The target was a DUF218 domain-containing protein from Actinomycetes.

Target sequence: MLPVVPAHVDAIVELAGPGLEDRDRLAVELAREHRADYLVQSTLPEDAASGRCLPPQPGITILCFHPDPDTTQGEAEAIEGLARRYNWGSVVLVTTADHAKRATLRVTRCFPGRVYVITSHLPPAYWFRQIPYQWAASAKALLVQRQC

Starting binder sequence: MIVILEFYHPKYDVTVYVAFRSASDDGHTDDPDRIHRDNMALLRAAARVIREPEAEGFILLEVEIVN

Predicted complex (target, then binder):
């Protein structure tokens, strides 16, 4: 139970990145606790087209998307579009600790509702590839990409 | 103005971010009195959120303010 996050939000959005198994587990657990009406995954184009990116959950609408561009900014823009279409006012993002702040900032700039972010563990194999990327992407988010 | 709060719960080893955006942070509002009023409302809302998680064992690690 995570008391900082409300008992219910409109959508659980699983963002792309390493550690898919941990993110899937957390997102599905939140859905099984009825924390949202929508369970959404940022995924590959073929999975987005099929609509079968996640196993069905009772009482939950599954949505799948592939962001364009394939970046956190593209994910934030897709979330805004889905939120307008389905009338969402609150979302919980599920992502890794190294992406969490960048995702929080970019989604909050695109989506006028309430944004909560819960982290999953980053697998150790990704440490050396992710840390330099996150520093550059965070600086870019703070200094250059202020739109949405 | 955007305020981002980072909370950590050492018992459960979980990190949670909560973000707030002021009503006038829409790229179209240029009235300084309206901007100030909305920013102060945002800061008051954030202060309320900070007190609740600390009572439940969360530690506030960071407050970030972005304009």
């Amino acid at each position: 139970m995570l008391p900082v996050v409300p008992a219910h939000v409109d959508a659980i959005v699983e963002l792309a990145g390493p550690g898919l198994e941990d993110r899937d587990r957390l997102a599905v657990e939140l859905a099984r606790e009825h924390r949202a009406d929508y369970l959404v995954q940022s995924t590959l184009p073929e999975d987005a087209a099929s609509g079968r990116c996640l196993p069905p959950q009772p009482g939950i609408t599954i949505l799948c998307f592939h962001p364009d561009p394939d970046t956190t900014q593209g994910e934030a823009e897709a979330i805004e579009g889905l939120a307008r279409r389905y009338n969402w006012g609150s979302v919980v993002l599920v992502t890794t600790a190294d992406h969490a702040k960048r995702a929080t900032l970019r989604v909050t700039r695109c989506f006028p509702g309430r944004v909560y972010v819960i982290t999953s563990h980053l697998p150790p194999a990704y440490w050396f590839r992710q840390i330099p990327y996150q520093w550059a992407a965070s600086a870019k988010a703070l200094l250059v990409q202020r739109q949405c | 103005m955007i305020v981002i709060l980072e909370f950590y719960h050492p018992k459960y080893d979980v990190t949670v971010y909560v973000a707030f955006r002021s009503a006038s942070d829409d790229g179209h509002t240029d009235d300084p009195d309206r901007i100030h009023r909305d920013n102060m409302a945002l800061l008051r809302a954030a202060a309320r959120v900070i007190r609740e998680p600390e009572a439940e064992g969360f530690i506030l690690l960071e407050v970030e303010i972005v304009n």

All structures and binding effects described here were computed rather than measured.

## Variant 1: E62R and E64S

Binder Glu62 and Glu64, on the third strand, each formed a salt bridge with target Lys101. With both swapped, binding was expected to stay level with the starting design, which remained the incumbent. Arg62 placed a like charge near that lysine, while Ser64 hydrogen-bonded to it. The salt bridges therefore appeared dispensable, perhaps because the hydrogen bond partly compensated.

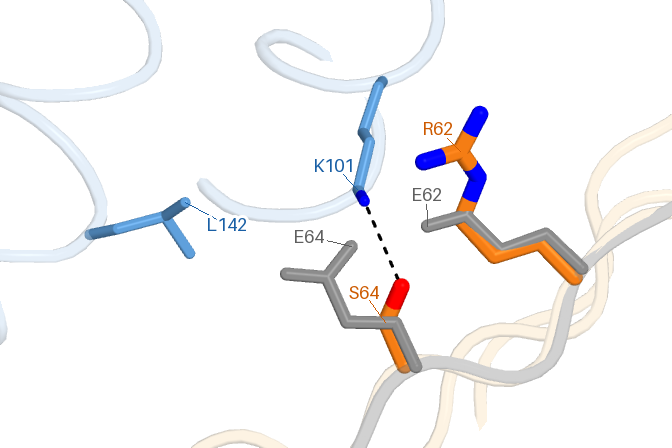
E62R and E64S near target Lys101 and Leu142, with old side chains gray, new ones orange and target residues blue. The close-ups each come from a single predicted structure, whose polar contacts are dashed; the text counts only contacts that most of the models share.

## Variant 2: Y17F and P53L

Binder Tyr17, on the second strand, touched target Ala100 and Lys101 and paired backbones with Val117; Pro53, in the binder's helix, touched target Val4. Predicted affinity showed no real departure from the incumbent, which was retained. Phe17 kept the same contacts, suggesting that the hydroxyl mattered little. The binder shifted, leaving target Val4 and reaching Pro3 and Ile118, with Leu53 against target Val5.

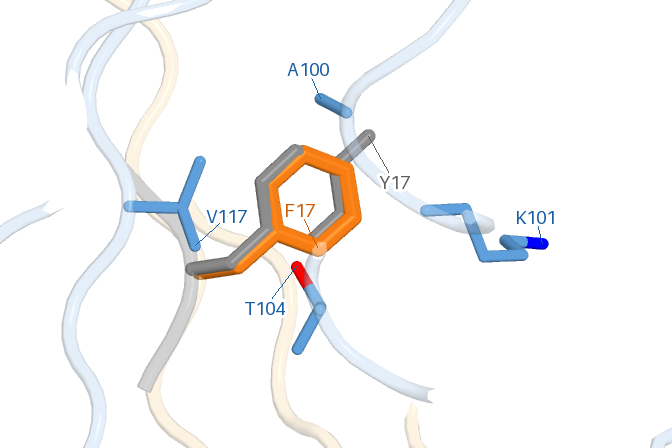
Y17F near target Ala100, Lys101, Thr104 and Val117, with the old binder laid onto the new pose.

## Variant 3: V66I

Binder Val66, on the third strand, rested against target Leu105. For this variant, the modelled strength of binding persisted, and the swap was not adopted. Ile66 met the same leucine, so its extra carbon apparently added little.

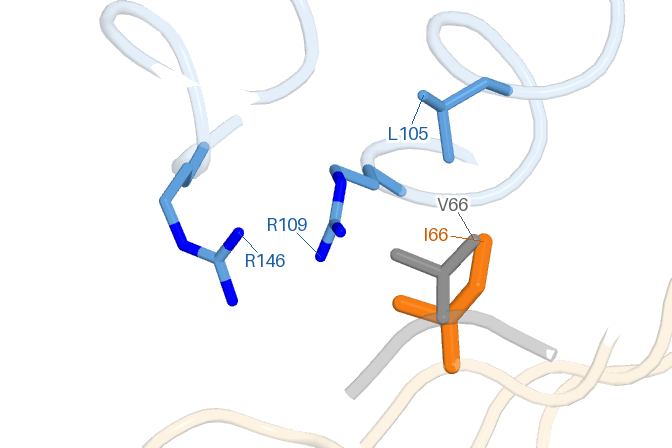
V66I near target Leu105, Arg109 and Arg146.

## Variant 4: I2R and E64K

Binder Ile2, on the first strand, lay against target Thr108 and Arg109, and binder Glu64 paired with target Lys101. Following these swaps, the complex showed impaired predicted binding, and both were dropped. The binder could not be placed reliably. Repulsion between the new positive charges and target Arg109 and Lys101 was a plausible cause, although neither swap was tested alone.

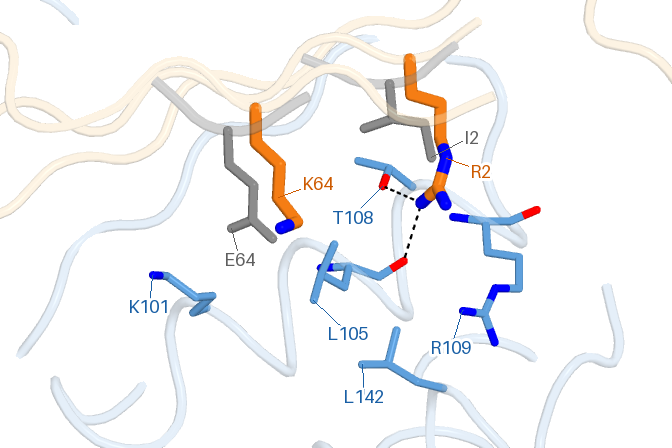
I2R and E64K with target Lys101, Thr108 and Arg109.

## Variant 5: T15Q and E56I

Binder Thr15, on the second strand, paired backbones with target Thr119, while Glu56, in the binder's helix, touched target Pro3. Once both swaps were made, binding was expected to stay level with the incumbent, and neither was kept. Gln15 and Ile56 preserved those contacts, which probably depended little on side-chain identity.

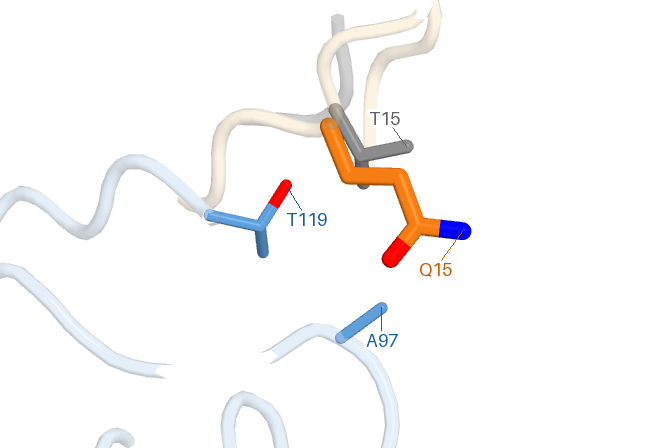
T15Q near target Ala97 and Thr119.

## Variant 6: R21K

Binder Arg21, on the second strand, hydrogen-bonded to the backbone of target Thr108 and Arg109 and leaned on Thr108. Computed affinity was about that of the incumbent, so arginine stayed. Lys21 kept the hydrogen bonds but lost the packing. Either positive side chain could plausibly satisfy the backbone carbonyls exposed at the end of this target helix.

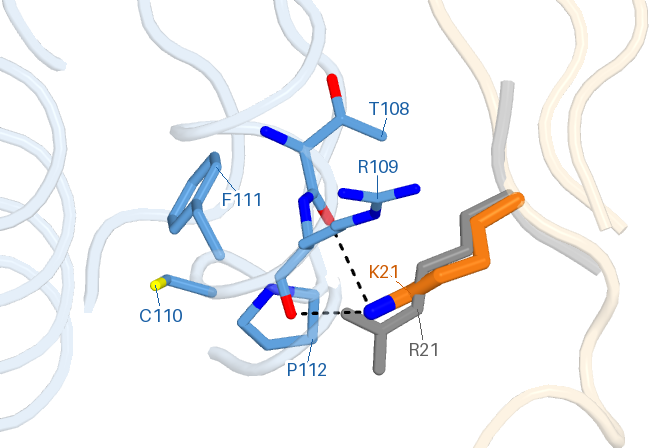
R21K beside target residues Thr108 through Pro112.

## Variant 7: R21F

This swap put an aromatic ring in place of binder Arg21, which bonded to the backbone of target Thr108 and Arg109. The predicted strength of binding shrank sharply, and the incumbent stood. No dependable bound arrangement emerged. Phenylalanine's side chain cannot donate those hydrogen bonds, and its rigid bulk may also have fitted poorly.

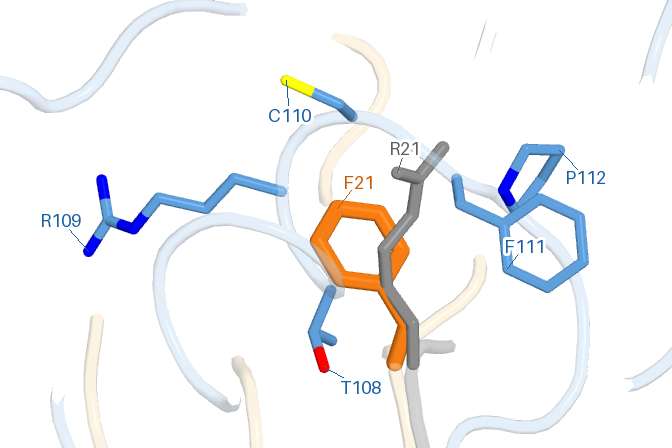
R21F with target residues Thr108 through Pro112.

## Variant 8: R21L

Binder Arg21, the partner of target Thr108 and Arg109, was next replaced by leucine. Following R21L, the modelled complex showed impaired binding, and the swap was discarded. The binder's placement was again uncertain. The decline, though smaller than with phenylalanine, suggested that nonpolar bulk could not replace a charged hydrogen-bond donor.

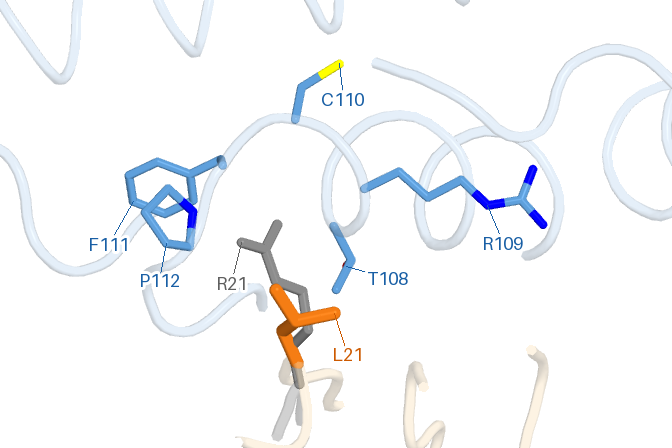
R21L with target residues Thr108 through Pro112.

## Variant 9: A19G

Binder Ala19, on the second strand, touched target Thr108 and paired backbones with target Val115. With its methyl group removed, binding was expected to increase, and this variant became the incumbent. Gly19 kept the pairing but no longer touched Thr108. Binder Arg21 gained contact with target Pro112 and lost its hydrogen bond to Thr108. The smaller residue may have let the strand settle more comfortably against the target helix.

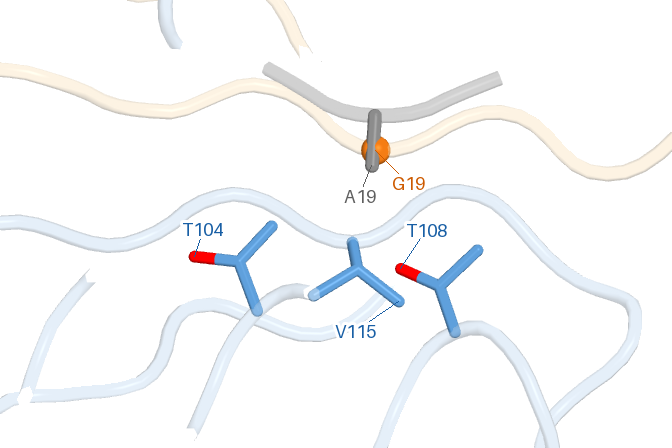
A19G near target Thr104, Thr108 and Val115.

## Variant 10: V14M and R21G

Binder Val14, on the second strand, only grazed target Leu2 and Ile118; binder Arg21 contacted target Thr108 and Pro112 and bonded to the Arg109 backbone. Predicted affinity declined from the incumbent, and neither swap was retained. Met14 settled against target Leu2, but Gly21 made almost no contact. Given the earlier swaps at position 21, losing the arginine was the likelier cause.

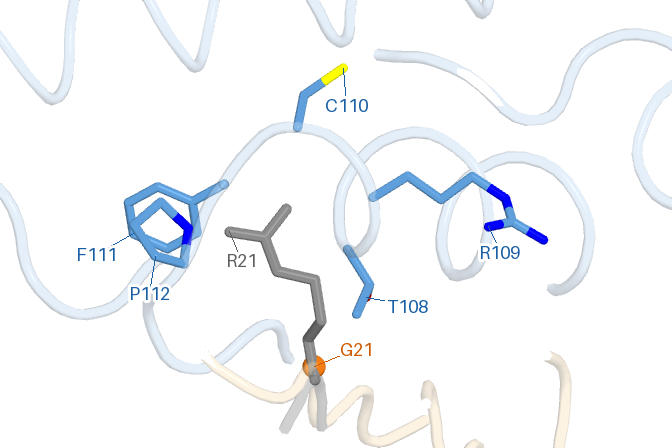
R21G beside target residues Thr108 through Pro112.

## Variant 11: F20M

Binder Phe20, on the second strand, lay against target Arg114. For the F20M variant, the computed strength of binding grew, and the swap was carried forward. Met20 touched the same arginine, so the contacts did not explain the gain. A flexible side chain may simply have followed the arginine's aliphatic stem better than a ring.

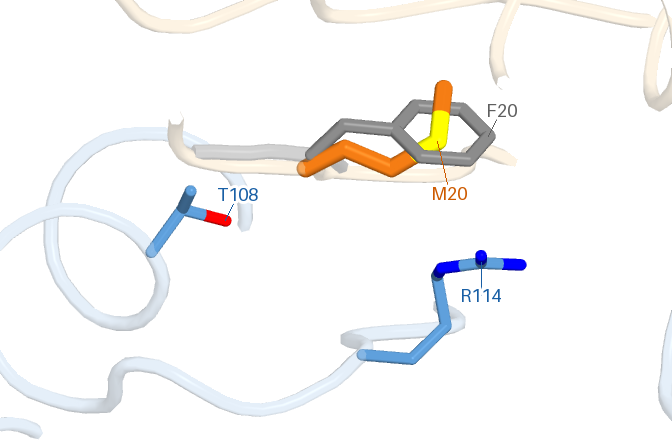
F20M near target Thr108 and Arg114.

## Variant 12: I4E and V66N

Binder Ile4, on the first strand, contacted target Thr104 and Leu105, and binder Val66 contacted target Leu105 and Leu142. Following these swaps, the complex showed weaker predicted binding, and the incumbent was kept. Glu4 retained its neighbors and added a hydrogen bond to the Leu105 backbone, whereas Asn66 scarcely reached the target. Polar groups probably suited this leucine patch poorly, though the two effects could not be separated.

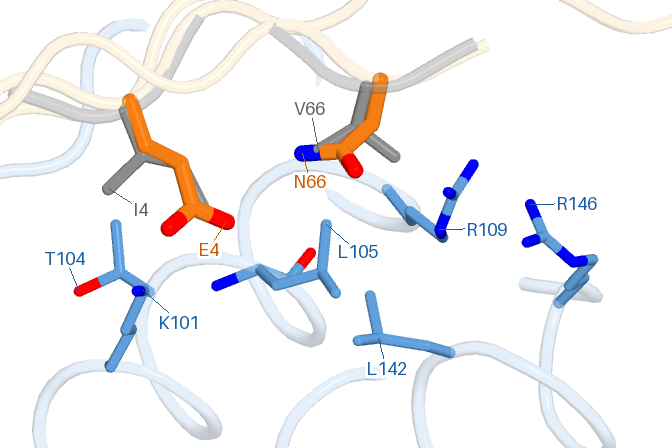
I4E and V66N near target Thr104, Leu105 and Leu142.

## Variant 13: M20E

Binder Met20 rested on target Arg114. Once it became glutamate, binding was expected to decrease greatly relative to the incumbent, so methionine stayed. Glu20 did form a salt bridge with the arginine. That pairing presumably failed to repay the lost nonpolar contact and the cost of stripping water from a carboxylate.

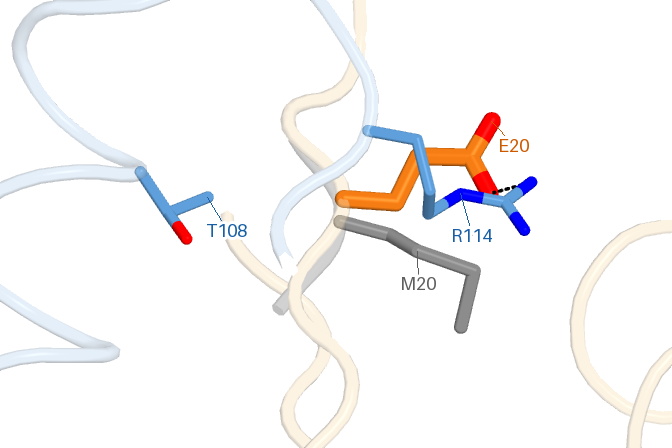
M20E near target Thr108 and Arg114.

## Variant 14: R21K and V66I

Binder Arg21 engaged target Thr108, Pro112 and the Arg109 backbone, while binder Val66 touched target Leu105 and Leu142. Predicted affinity improved over the incumbent, and both swaps were adopted. Lys21 kept the arginine's contacts, Ile66 retained only Leu142, and binder Val18 gained contact with target Arg114. Each swap alone had been neutral in the starting design, so the gain may have required their combination or the presence of binder Gly19 and Met20.

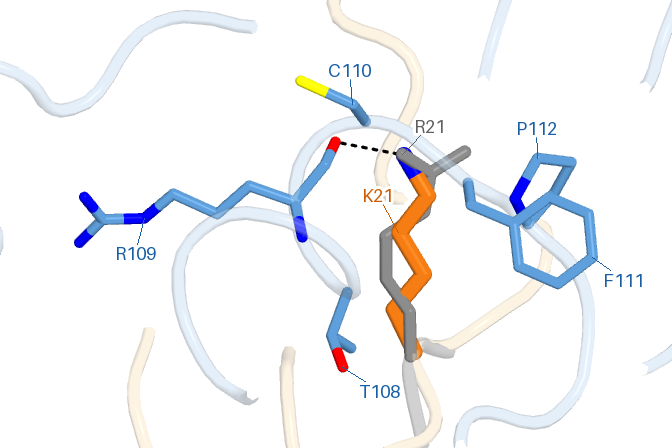
R21K beside target residues Thr108 through Pro112.

## Variant 15: V14S and P53M

In the incumbent, neither binder Val14 nor binder Pro53 touched the target consistently. For this variant, the modelled strength of binding grew, and it became the incumbent. Ser14 still had no stable partner, but binder Met53 and Glu56 met target Val5, while binder Phe7, Val16 and Phe58 lost contact with target Val4. Methionine's longer nonpolar reach was a plausible explanation, although no variant isolated it.

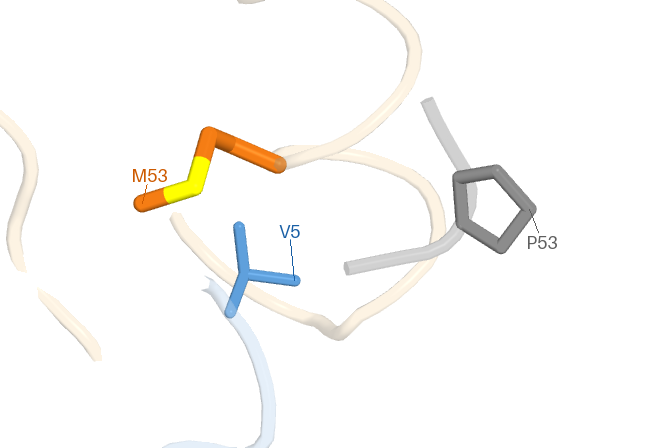
P53M near target Val5, with the old binder laid onto the new pose.

## Variant 16: K21E

Binder Lys21 lay against target Thr108 and Pro112 and bonded to the Arg109 backbone. Following K21E, the complex showed severely impaired predicted binding, and the swap was rejected. Glu21 only brushed the target, and new contacts elsewhere, with target Leu105 and Pro3, did not compensate. A carboxylate cannot donate the lost hydrogen bond and was probably repelled by the partially negative helix end.

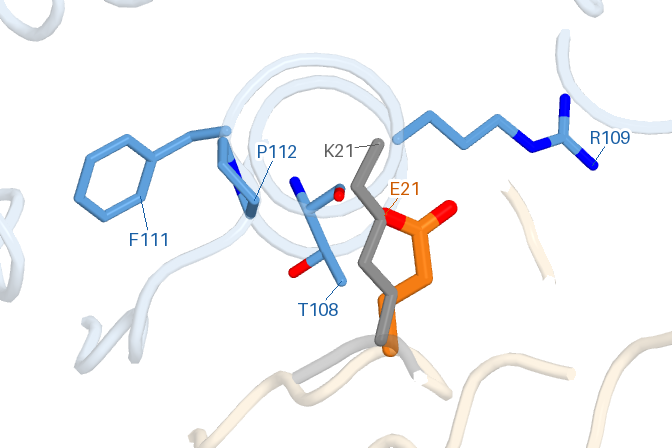
K21E near target Thr108, Arg109, Phe111 and Pro112.

## Variant 17: V16N

Binder Val16, on the second strand, made only glancing contact with target Pro3, Val117 and Ile118. With asparagine there, binding was expected to stay level with the incumbent, which was retained. Asn16 rested on target Ile118, binder Tyr12 reached target Leu2, and binder Thr15 gained a hydrogen bond to target Thr119. Binder Asn67 lost its bond to target Arg146, so the changes may have offset one another.

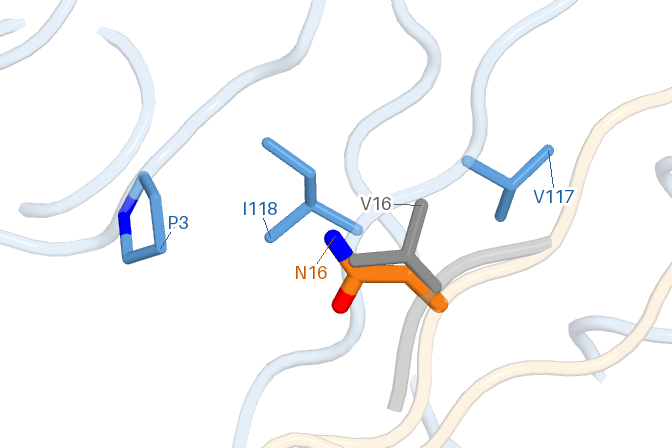
V16N near target Pro3, Val117 and Ile118.

## Overall design

The best design was variant 15, which carried V14S, A19G, F20M, R21K, P53M and V66I. It was predicted to bind far better than the starting design, and its interface was modelled with confidence.

Final binder sequence: MIVILEFYHPKYDSTVYVGMKSASDDGHTDDPDRIHRDNMALLRAAARVIREMEAEGFILLEVEIIN

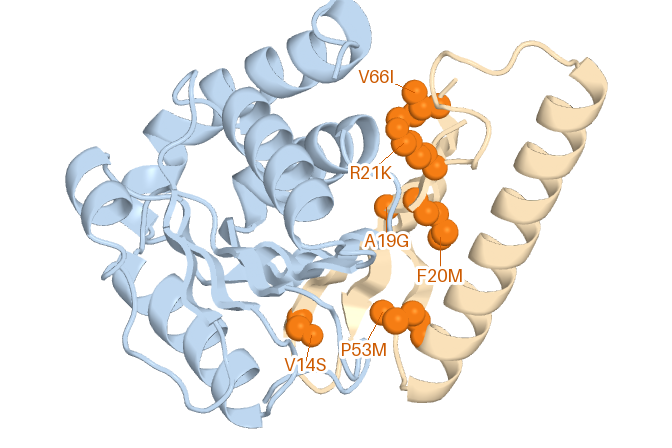
The final complex, with the target pale blue, the binder pale orange and side chains that differ from the start as orange spheres.

## What the predictions favored

The predictions favored a binder whose second strand paired with target Val117 and Val115 through positions 17 and 19, with an aromatic ring at 17 and glycine rather than alanine at 19. Binder position 21 had the clearest requirement: lysine or arginine, able to donate hydrogen bonds to the target backbone around Arg109. Nonpolar or acidic residues there were disfavored, as was probably glycine. At binder position 20, methionine was preferred to phenylalanine, and glutamate was strongly disfavored despite its salt bridge with target Arg114.

Around that strand, paired swaps gave more tentative support to nonpolar side chains at binder positions 2, 4 and 66, facing the target's helices, and to methionine at 53, facing target Val5. Binder positions 15, 16 and 56 tolerated the changes tried, and the salt bridges to target Lys101 appeared optional. The combinations to avoid were positive charges at binder positions 2 and 64, and polar residues at 4 and 66.